# Tuning an antibody Fv against an ACT domain

The target was an ACT domain-containing protein from Bacteroidota, possibly just one domain of it. The binder was an antibody Fv, with its heavy and light chains each numbered sequentially.

Target: MSSEGNRIVSAKWTTHKILSFLTRIRIMGIDKIGMFNEISNLISKELSINMRTINIEVHDGIFEGILDLYVHNTKDLNNLIMNLIKIKGIDSVRRIETIEG

Starting Fv: VH: DVQLQESGPSLVKPSQTLSLTCSVTGDSRRSRYWSWIRKFPGNRLEYMGYVSSSGSAGYNPSLKSRISITRDTSKNQYYLDLNSVTTEDTATYYCANYSLLYWGQGTLVTVSA VL: DIVLTQSPATLSVTPGNSVSLSCRASQSIGIFLHWYQQKSHESPRLLIKYALLRESGIPSRFSGSGSGTDFTLSINSVETEDFGMYFCQQTYSEVDTFGGGTKLEIK

Here is the predicted structure of the unmutated complex.
């Protein structure tokens, strides 16, 4: 009985983790020392969001990041966007169309 | 900061190409993407499209057969070409940065015979 | 296309009073909603970004609220310089769209 109850609880957690969707965002701003680490730590460590891909370009001190992320719901996405835009140097975060895959 | 200014003709005949220039000066918030927006009589705003410094462009699907947005980075200028205009293209045209924080003053273009 | 419906179309107010302007999206757009002011003979001015964040230099009497489909711009103690057009804009889809605007005018 207790082992069946424990297995049921584990299955519920696994099912909730499977319910995620892919979103692609573009981050724009002014580059600074440690910008990549600040973004990645926010996403992975602070928000526990699974990153699929990350693409960073810096041209003439301008930072552009294209990130593919797995989020569980729109509330978590909103929280991510709000935290990203508060990073000093970032001036826009937009959702962009994802490619199948 | 960043200053944007639109220039070009104020009157264009139907079926011609409307061509406008956005000149960007200043450097406090340089952007890699620049946008064109227009405001019709009656206060309706329409996002037209953008171009990046590398030359990549994206367009509003309603315009995509007629619109071209290009750039000359050596002059820090960004160009709008809208082909085959009609009187329905009469509007005030604005250029802006990607986040639509910095706008030009706007230029009224009238399309009339 | 994502349609943004602003109401009311016109809002008459005596200076000193407070107002709320509505923007409703045809589908959930999260917090990808931005508010602009446009006075006569001027370019649009960004007021509120990401539904809630006041842009630098914007007076504290302006505030935004909402997420998903229903958004509100609030102006506490309207001043004479606040009269003009107010537009919402979404950046949830790659094709930005704007609301039809609310005209704020003196009563």
């Amino acid at each position: 009985m207790s082992s069946e109850g424990n297995r049921i609880v584990s299955a519920k957690w696994t099912t909730h983790k499977i319910l995620s969707f892919l979103t692609r965002i573009r981050i724009m701003g002014i580059d600074k020392i440690g910008m990549f680490n600040e973004i990645s730590n926010l996403i992975s460590k602070e928000l526990s969001i699974n990153m699929r891909t990350i693409n960073i370009e810096v041209h003439d001190g301008i930072f552009e990041g294209i990130l593919d992320l797995y989020v569980h719901n729109t509330k978590d996405l909103n929280n991510l966007i709000m935290n990203l835009i508060k990073i000093k140097g970032i001036d826009s975060v937009r959702r962009i169309e994802t490619i199948e895959g | 900061d960043v200053q944007l200014q639109e220039s070009g003709p104020s009157l264009v005949k139907p079926s011609q190409t409307l061509s406008l220039t956005c000149s960007v000066t200043g450097d406090s918030r340089r952007s890699r993407y620049w946008s064109w927006i227009r405001k019709f009589p009656g206060n309706r705003l329409e996002y037209m499209g953008y171009v990046s410094s590398s030359g990549s462009a994206g367009y509003n699907p309603s315009l995509k057969s007629r619109i071209s947005i290009t750039r000359d980075t050596s002059k820090n200028q960004y160009y709008l070409d809208l082909n085959s205009v009609t009187t329905e293209d009469t509007a005030t045209y604005y250029c802006a940065n990607y986040s639509l924080l910095y706008w030009g003053q706007g230029t009224l273009v009238t399309v009339s015979a | 296309d994502i349609v943004l419906t602003q109401s009311p179309a016109t809002l008459s107010v005596t200076p000193g009073n407070s107002v709320s302007l509505s923007c409703r999206a045809s589908q959930s757009i999260g917090i990808f909603l931005h508010w602009y002011q446009q006075k006569s003979h001027e370019s649009p001015r960004l007021l509120i970004k990401y539904a809630l964040l006041r842009e630098s230099g914007i007076p504290s009497r302006f505030s935004g609220s909402g997420s998903g489909t229903d958004f509100t711009l609030s102006i506490n103690s309207v001043e004479t310089e606040d009269f003009g057009m107010y537009f919402c804009q979404q950046t949830y889809s790659e094709v930005d769209t704007f609301g039809g605007g609310t005209k704020l005018e003196i009563k």

The site spanned a helical stretch of the target, from T74 to K86, and neighboring strands carrying R26, M28, H59, I62, E64, R94 and R95. A script chose the mutations, and each mutant was compared with the baseline, the best design up to that point. All structures and outcomes here are computed predictions and may not reflect real binding.

## Light Y92->M and D96->G

Light Y92 lay against target R95 and hydrogen-bonded to it through its backbone, while light D96 formed a salt bridge with target R94. The mutations compromised predicted affinity. Methionine stayed against R95 without the hydrogen bond, and glycine made no lasting contact. A new salt bridge from light E94 to target R26 apparently could not compensate.

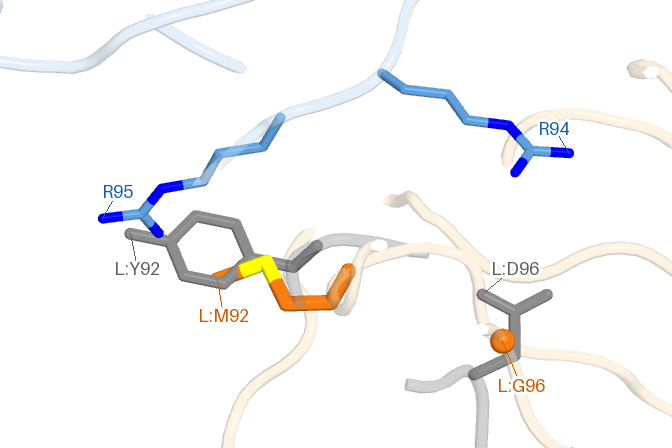
Light Y92->M and D96->G near target R94 and R95, with old side chains gray, new ones orange and target residues blue. In every panel, a dashed line is a polar contact in that particular model; the text counts only contacts that most of the models share.

## Heavy R32->T and Y98->L

Heavy R32 touched target M28, H59 and I62 and formed salt bridges with E57 and E64. Heavy Y98 contacted target R26, M28 and R94, hydrogen-bonding to both arginines. The computed effect was negligible. Threonine kept only I62 and leucine only M28, so the lost polar bonds may have been worth little, as is common near solvent.

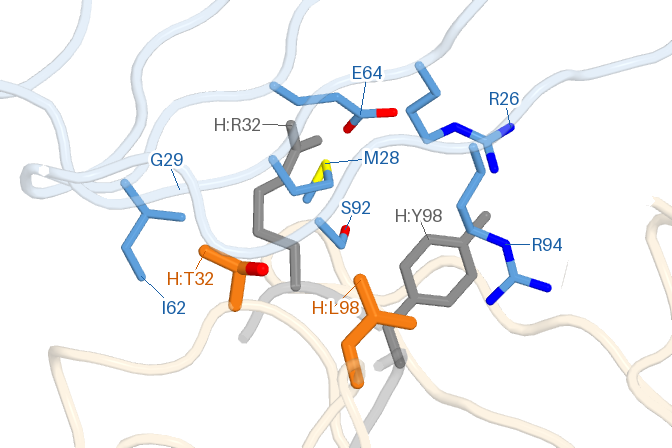
Heavy R32->T and Y98->L with target R26, M28, I62, E64 and R94.

## Heavy S99->T and light F32->V

Heavy S99 grazed target D91 and S92, while light F32 sat against target I81, R94 and R95. This mutant was predicted to bind far more loosely. Threonine still brushed S92, but valine reached only I81, and several contacts elsewhere disappeared. Losing a broad ring against both arginines seemed the likelier cause, though neither mutation was tried alone.

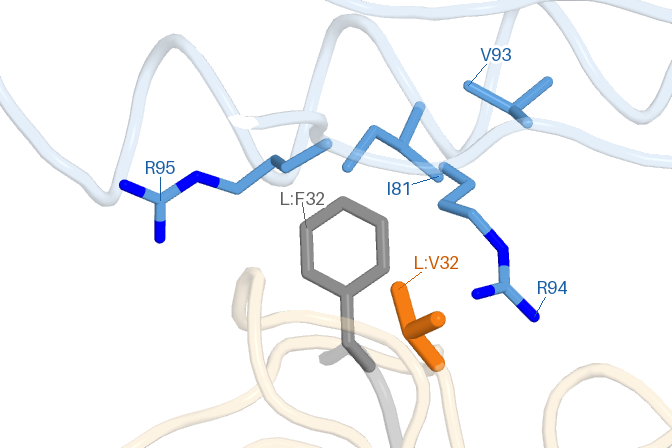
Light F32->V with target I81, V93, R94 and R95.

## Light I31->A and L52->W

Light I31 rested on N78, I81 and M82 of the target helix, and light L52 also met M82. Once both were replaced, the modelled interaction weakened. Alanine gained a backbone hydrogen bond to N78 but lost I81 and M82, while tryptophan's bulk found no new partner. Poorer coverage of the hydrophobic helix face may explain the drop.

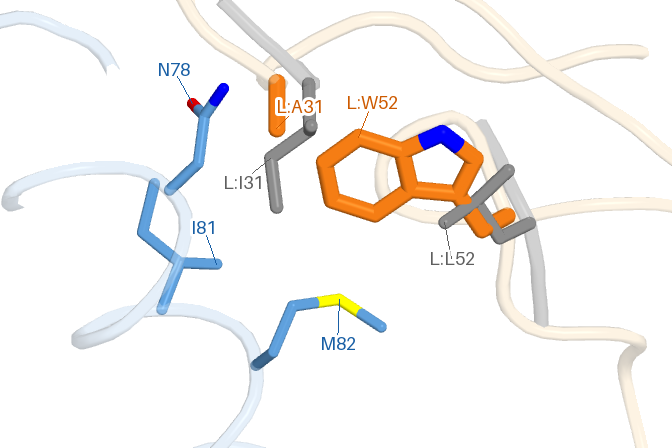
Light I31->A and L52->W with target N78, I81 and M82.

## Light L52->I and E94->F

Light L52 touched target M82, and light E94 lay against target I96 and E97. The mutations probably left the Fv binding more tightly, by prediction, and both entered the baseline. Isoleucine kept M82, while phenylalanine had no stable partner. Removing an acid beside E97 might have eased repulsion, but the contacts offered no clear explanation.

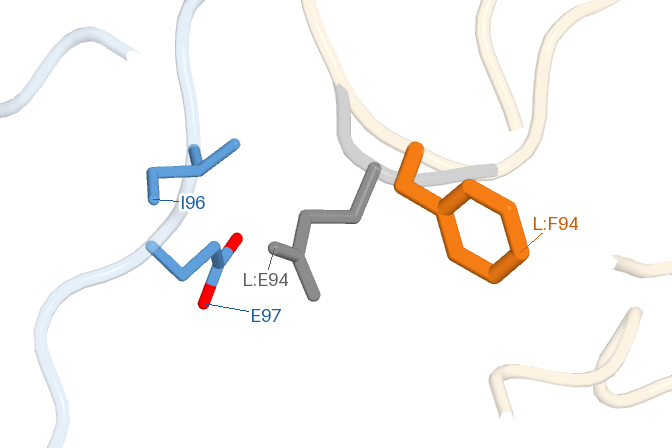
Light E94->F with target I96 and E97.

## Heavy R30->Q and R32->N

In this baseline, heavy R30 touched target I30, and heavy R32 covered target M28, H59 and I62. The mutant's predicted binding was on a par with the baseline's. Glutamine only skimmed I30 and I62, and asparagine kept I62, suggesting that neither positive charge was essential.

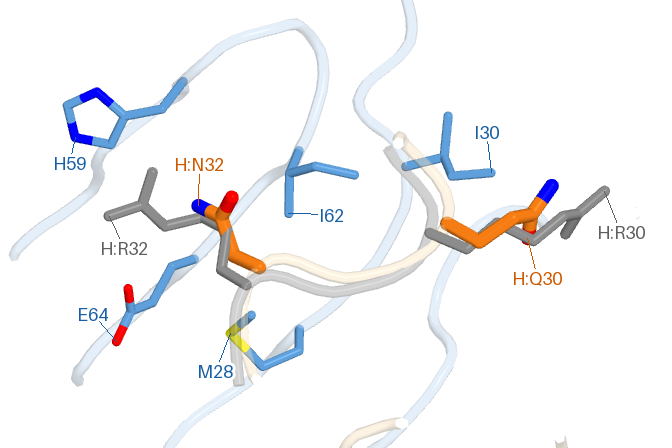
Heavy R30->Q and R32->N with target M28, I30, H59, I62 and E64.

## Heavy S31->G and light Y92->F

Heavy S31 grazed target I62, and light Y92 met target R95 with its side chain and a backbone hydrogen bond. The mutations spared predicted affinity. Glycine gave up a marginal contact, and phenylalanine preserved both interactions with R95, so the tyrosine hydroxyl appeared dispensable.

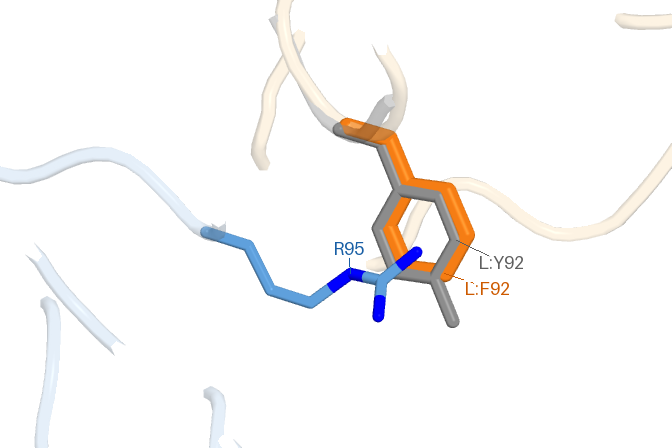
Light Y92->F with target R95.

## Light Y50->F and Y92->N

Light Y50 lay on target I81 and I85 and hydrogen-bonded to the backbone of V93, while light Y92 leaned on target R95. The computed verdict was detrimental. Phenylalanine contacted I81, I85 and V93 but had no hydroxyl for the bond. Asparagine hydrogen-bonded to R95 without a ring to lay against it. Either loss could have mattered.

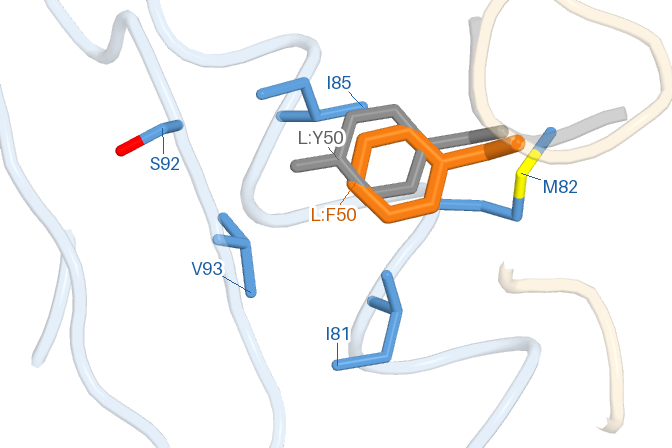
Light Y50->F with target I81, M82, I85, S92 and V93.

## Heavy R32->W and light I52->Q

Heavy R32 spanned target M28, H59 and I62, and light I52 touched target M82. This mutant was predicted to bind more tightly and became the baseline. Tryptophan settled on M28 and H59, and glutamine kept M82. A broad, rigid ring may suit that strand surface better than a flexible arginine, although glutamine could share the credit.

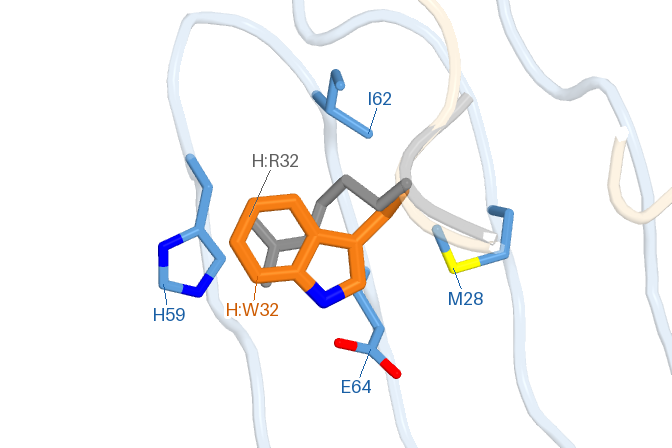
Heavy R32->W with target M28, H59, I62 and E64.

## Light G30->L and Y92->D

Light G30 hardly reached target N78, and light Y92 still leaned on target R95. With both mutations made, the modelled interaction strengthened, and they were carried forward. Leucine reached target T74, L77 and R95, while aspartate formed a salt bridge with R95. Together they plausibly supplied nonpolar cover and a complementary charge, outweighing heavy Y33's lost contacts with target R26 and E64.

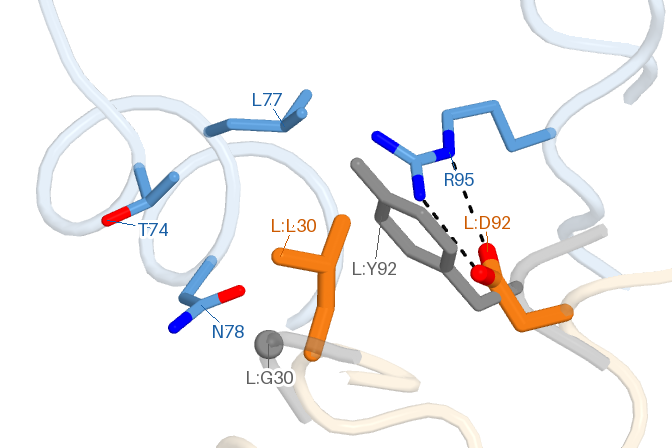
Light G30->L and Y92->D with target T74, L77, N78 and R95.

## Light L30->S and D92->E

Light L30 covered target T74, L77 and R95, and light D92 paired with R95. The mutations left expected binding much weaker. Serine traded leucine's contacts for a hydrogen bond to target N78, while glutamate kept the salt bridge. Lost hydrophobic contact was a likely cost, though the longer acid may also have fitted poorly.

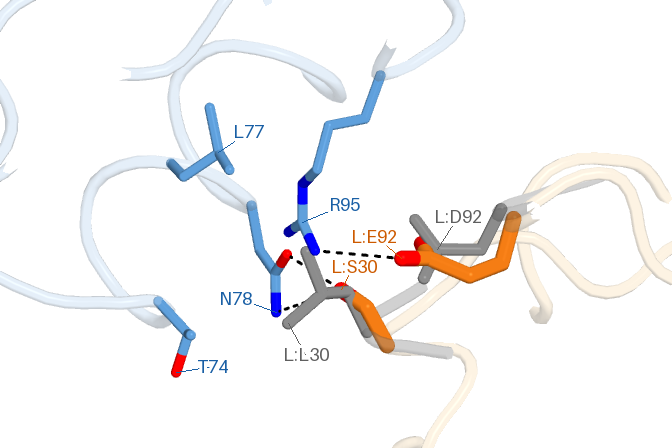
Light L30->S and D92->E with target T74, L77, N78 and R95.

## Heavy R30->E and light D92->E

Heavy R30 now only brushed target I62, while light D92 held target R95. In the prediction, this mutant performed worse than the baseline. The heavy glutamate skimmed I30 and I62, and the light one retained the salt bridge, so the contacts did not explain the decline. Repulsion from target D60 or a strained fit at light 92 were both possible.

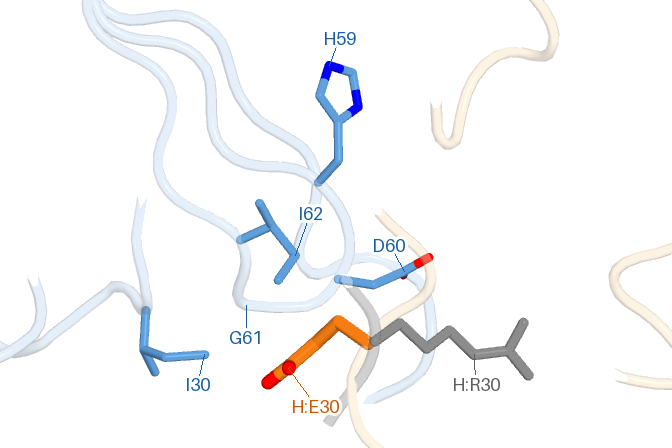
Heavy R30->E with target I30, H59, D60, G61 and I62.

## Heavy S31->R and Y98->L

Heavy S31 grazed target I62, and heavy Y98 rested against target R94 and hydrogen-bonded to it. The mutations left predicted affinity about unchanged. Arginine stayed peripheral, near target I30 and I62, and leucine touched M28 instead of R94. As before, a nonpolar contact seemed able to stand in for tyrosine's bonding.

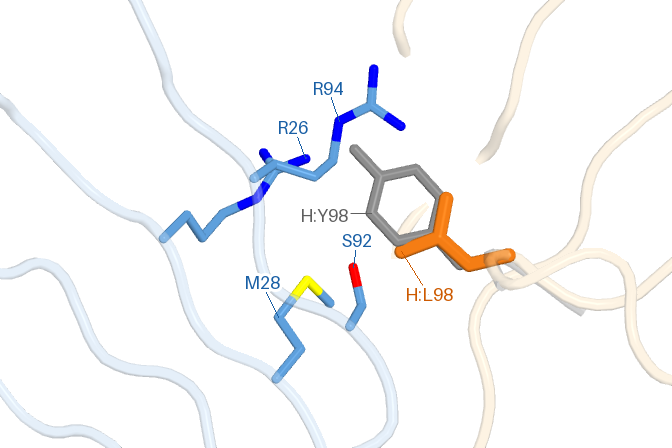
Heavy Y98->L with target R26, M28, S92 and R94.

## Light L30->M and I31->N

Light L30 touched target T74, L77 and R95, and light I31 touched target N78, I81 and M82. The computed effect on binding was unfavorable. Methionine contacted L77 and N78 but missed T74 and R95, while asparagine lost I81. Branched hydrophobic side chains may fit this helix better than a flexible thioether and a polar amide.

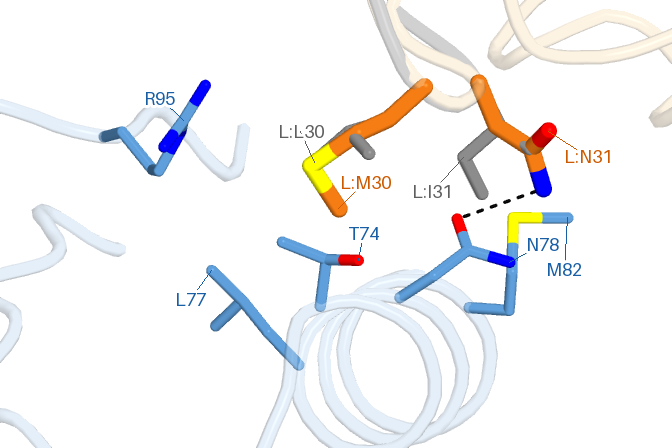
Light L30->M and I31->N with target T74, L77, N78, M82 and R95, the old binder laid onto the new pose.

## Heavy Y33->E and light D96->Q

Heavy Y33 touched target M28, and light D96 formed a salt bridge with target R94. The mutant was expected to bind about as tightly as the baseline. Glutamate paired with target R26, glutamine only grazed R94, and heavy Y98 shifted from R94 to target D91 and S92. One salt bridge may have offset the loss of the other.

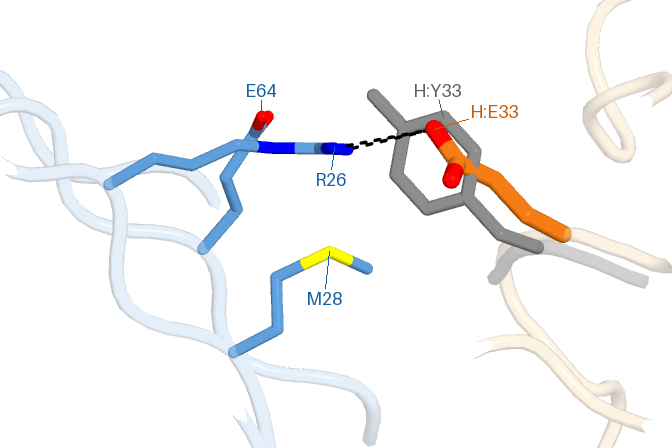
Heavy Y33->E with target R26, M28 and E64.

## Light Q52->D and D92->S

Light Q52 lay against target M82, and light D92 paired with target R95. After these mutations, the modelled interaction was badly undermined. Aspartate scarcely reached M82, and serine replaced the salt bridge with hydrogen bonds to R95. A short acid beside methionine and the loss of charge pairing could both have contributed.

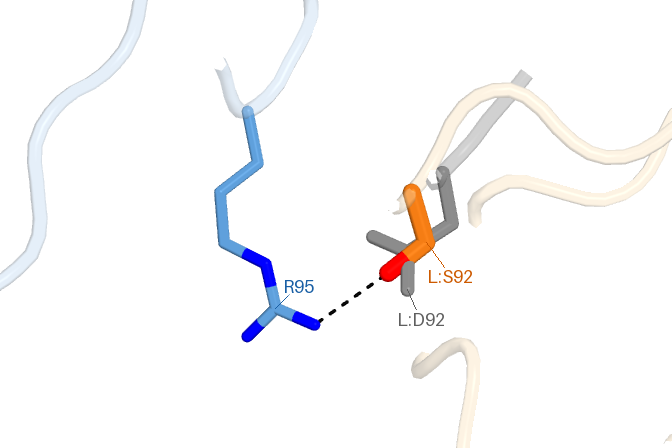
Light D92->S with target R95.

## Light L53->Y and T91->W

Light L53 touched target M82 and K86, and light T91 touched target R94. The mutations left predicted binding far less tight. Tyrosine kept M82 and exchanged K86 for I85, while tryptophan added target S92. The contacts alone did not explain so large a drop, but the bigger rings may have crowded the interface.

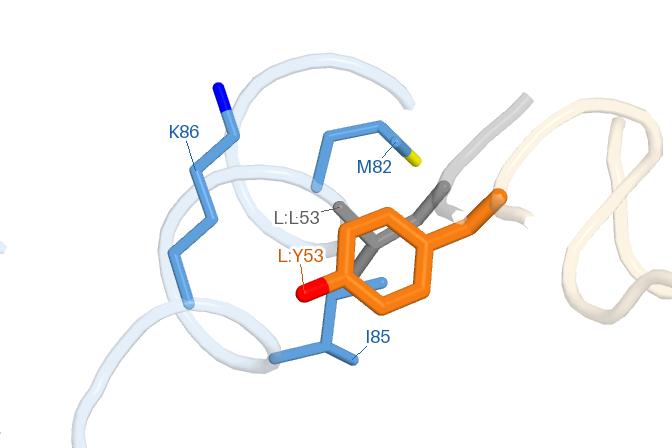
Light L53->Y with target M82, I85 and K86.

## Heavy R30->I and light I31->Y

Heavy R30 brushed target I62, while light I31 sat on target N78, I81 and M82. The mutant's computed binding was far worse than the baseline's. The heavy isoleucine remained peripheral. Tyrosine lost I81, and neighboring light L30 lost target R95. Alanine and asparagine at light 31 had also missed I81, hinting that isoleucine's shape mattered there.

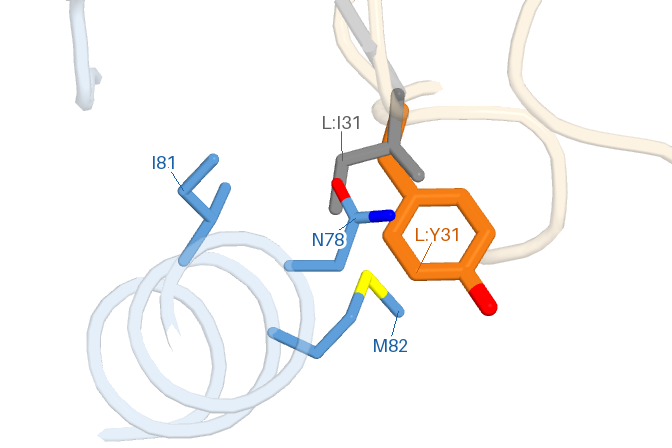
Light I31->Y with target N78, I81 and M82.

## The best design

The best design carried heavy R32->W and light G30->L, L52->Q, Y92->D and E94->F. It was predicted to bind far better than the starting Fv, with a confidently modelled interface.

Final Fv: VH: DVQLQESGPSLVKPSQTLSLTCSVTGDSRRSWYWSWIRKFPGNRLEYMGYVSSSGSAGYNPSLKSRISITRDTSKNQYYLDLNSVTTEDTATYYCANYSLLYWGQGTLVTVSA VL: DIVLTQSPATLSVTPGNSVSLSCRASQSILIFLHWYQQKSHESPRLLIKYAQLRESGIPSRFSGSGSGTDFTLSINSVETEDFGMYFCQQTDSFVDTFGGGTKLEIK

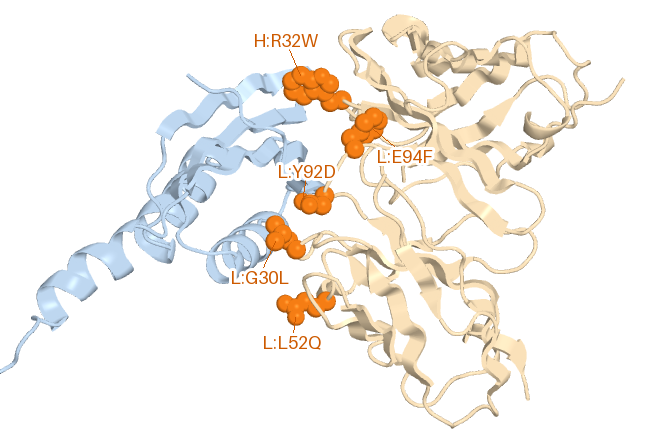
The whole final complex, with the target pale blue, the binder pale orange and side chains that differ from the start as orange spheres.

## What this target wants

Mutations always came in pairs, so preferences at single positions are inferences. The predictions favored a light chain that covered the target helix with branched hydrophobic side chains: L30 on T74 and L77, I31 on N78, I81 and M82, and L53 on M82 and K86. Light 52 suited a medium-sized, uncharged residue against M82.

Between helix and strand, they favored the ring of light F32 against target I81, R94 and R95, and light Y50 with its hydroxyl available to the target V93 backbone. Target R95 was best matched by aspartate at light 92, alongside L30. Light T91 and D96 met target R94, though that salt bridge could be traded for another.

On the heavy chain, the predictions favored W32 over target M28 and H59, while positions 31, 33 and 98 appeared tolerant. They argued against shrinking light L30 or F32, replacing light I31, lengthening or neutralizing light D92, and putting bulky rings at light 53 and 91. Gaining a hydrogen bond did not rescue mutants that gave up hydrophobic contact with the helix.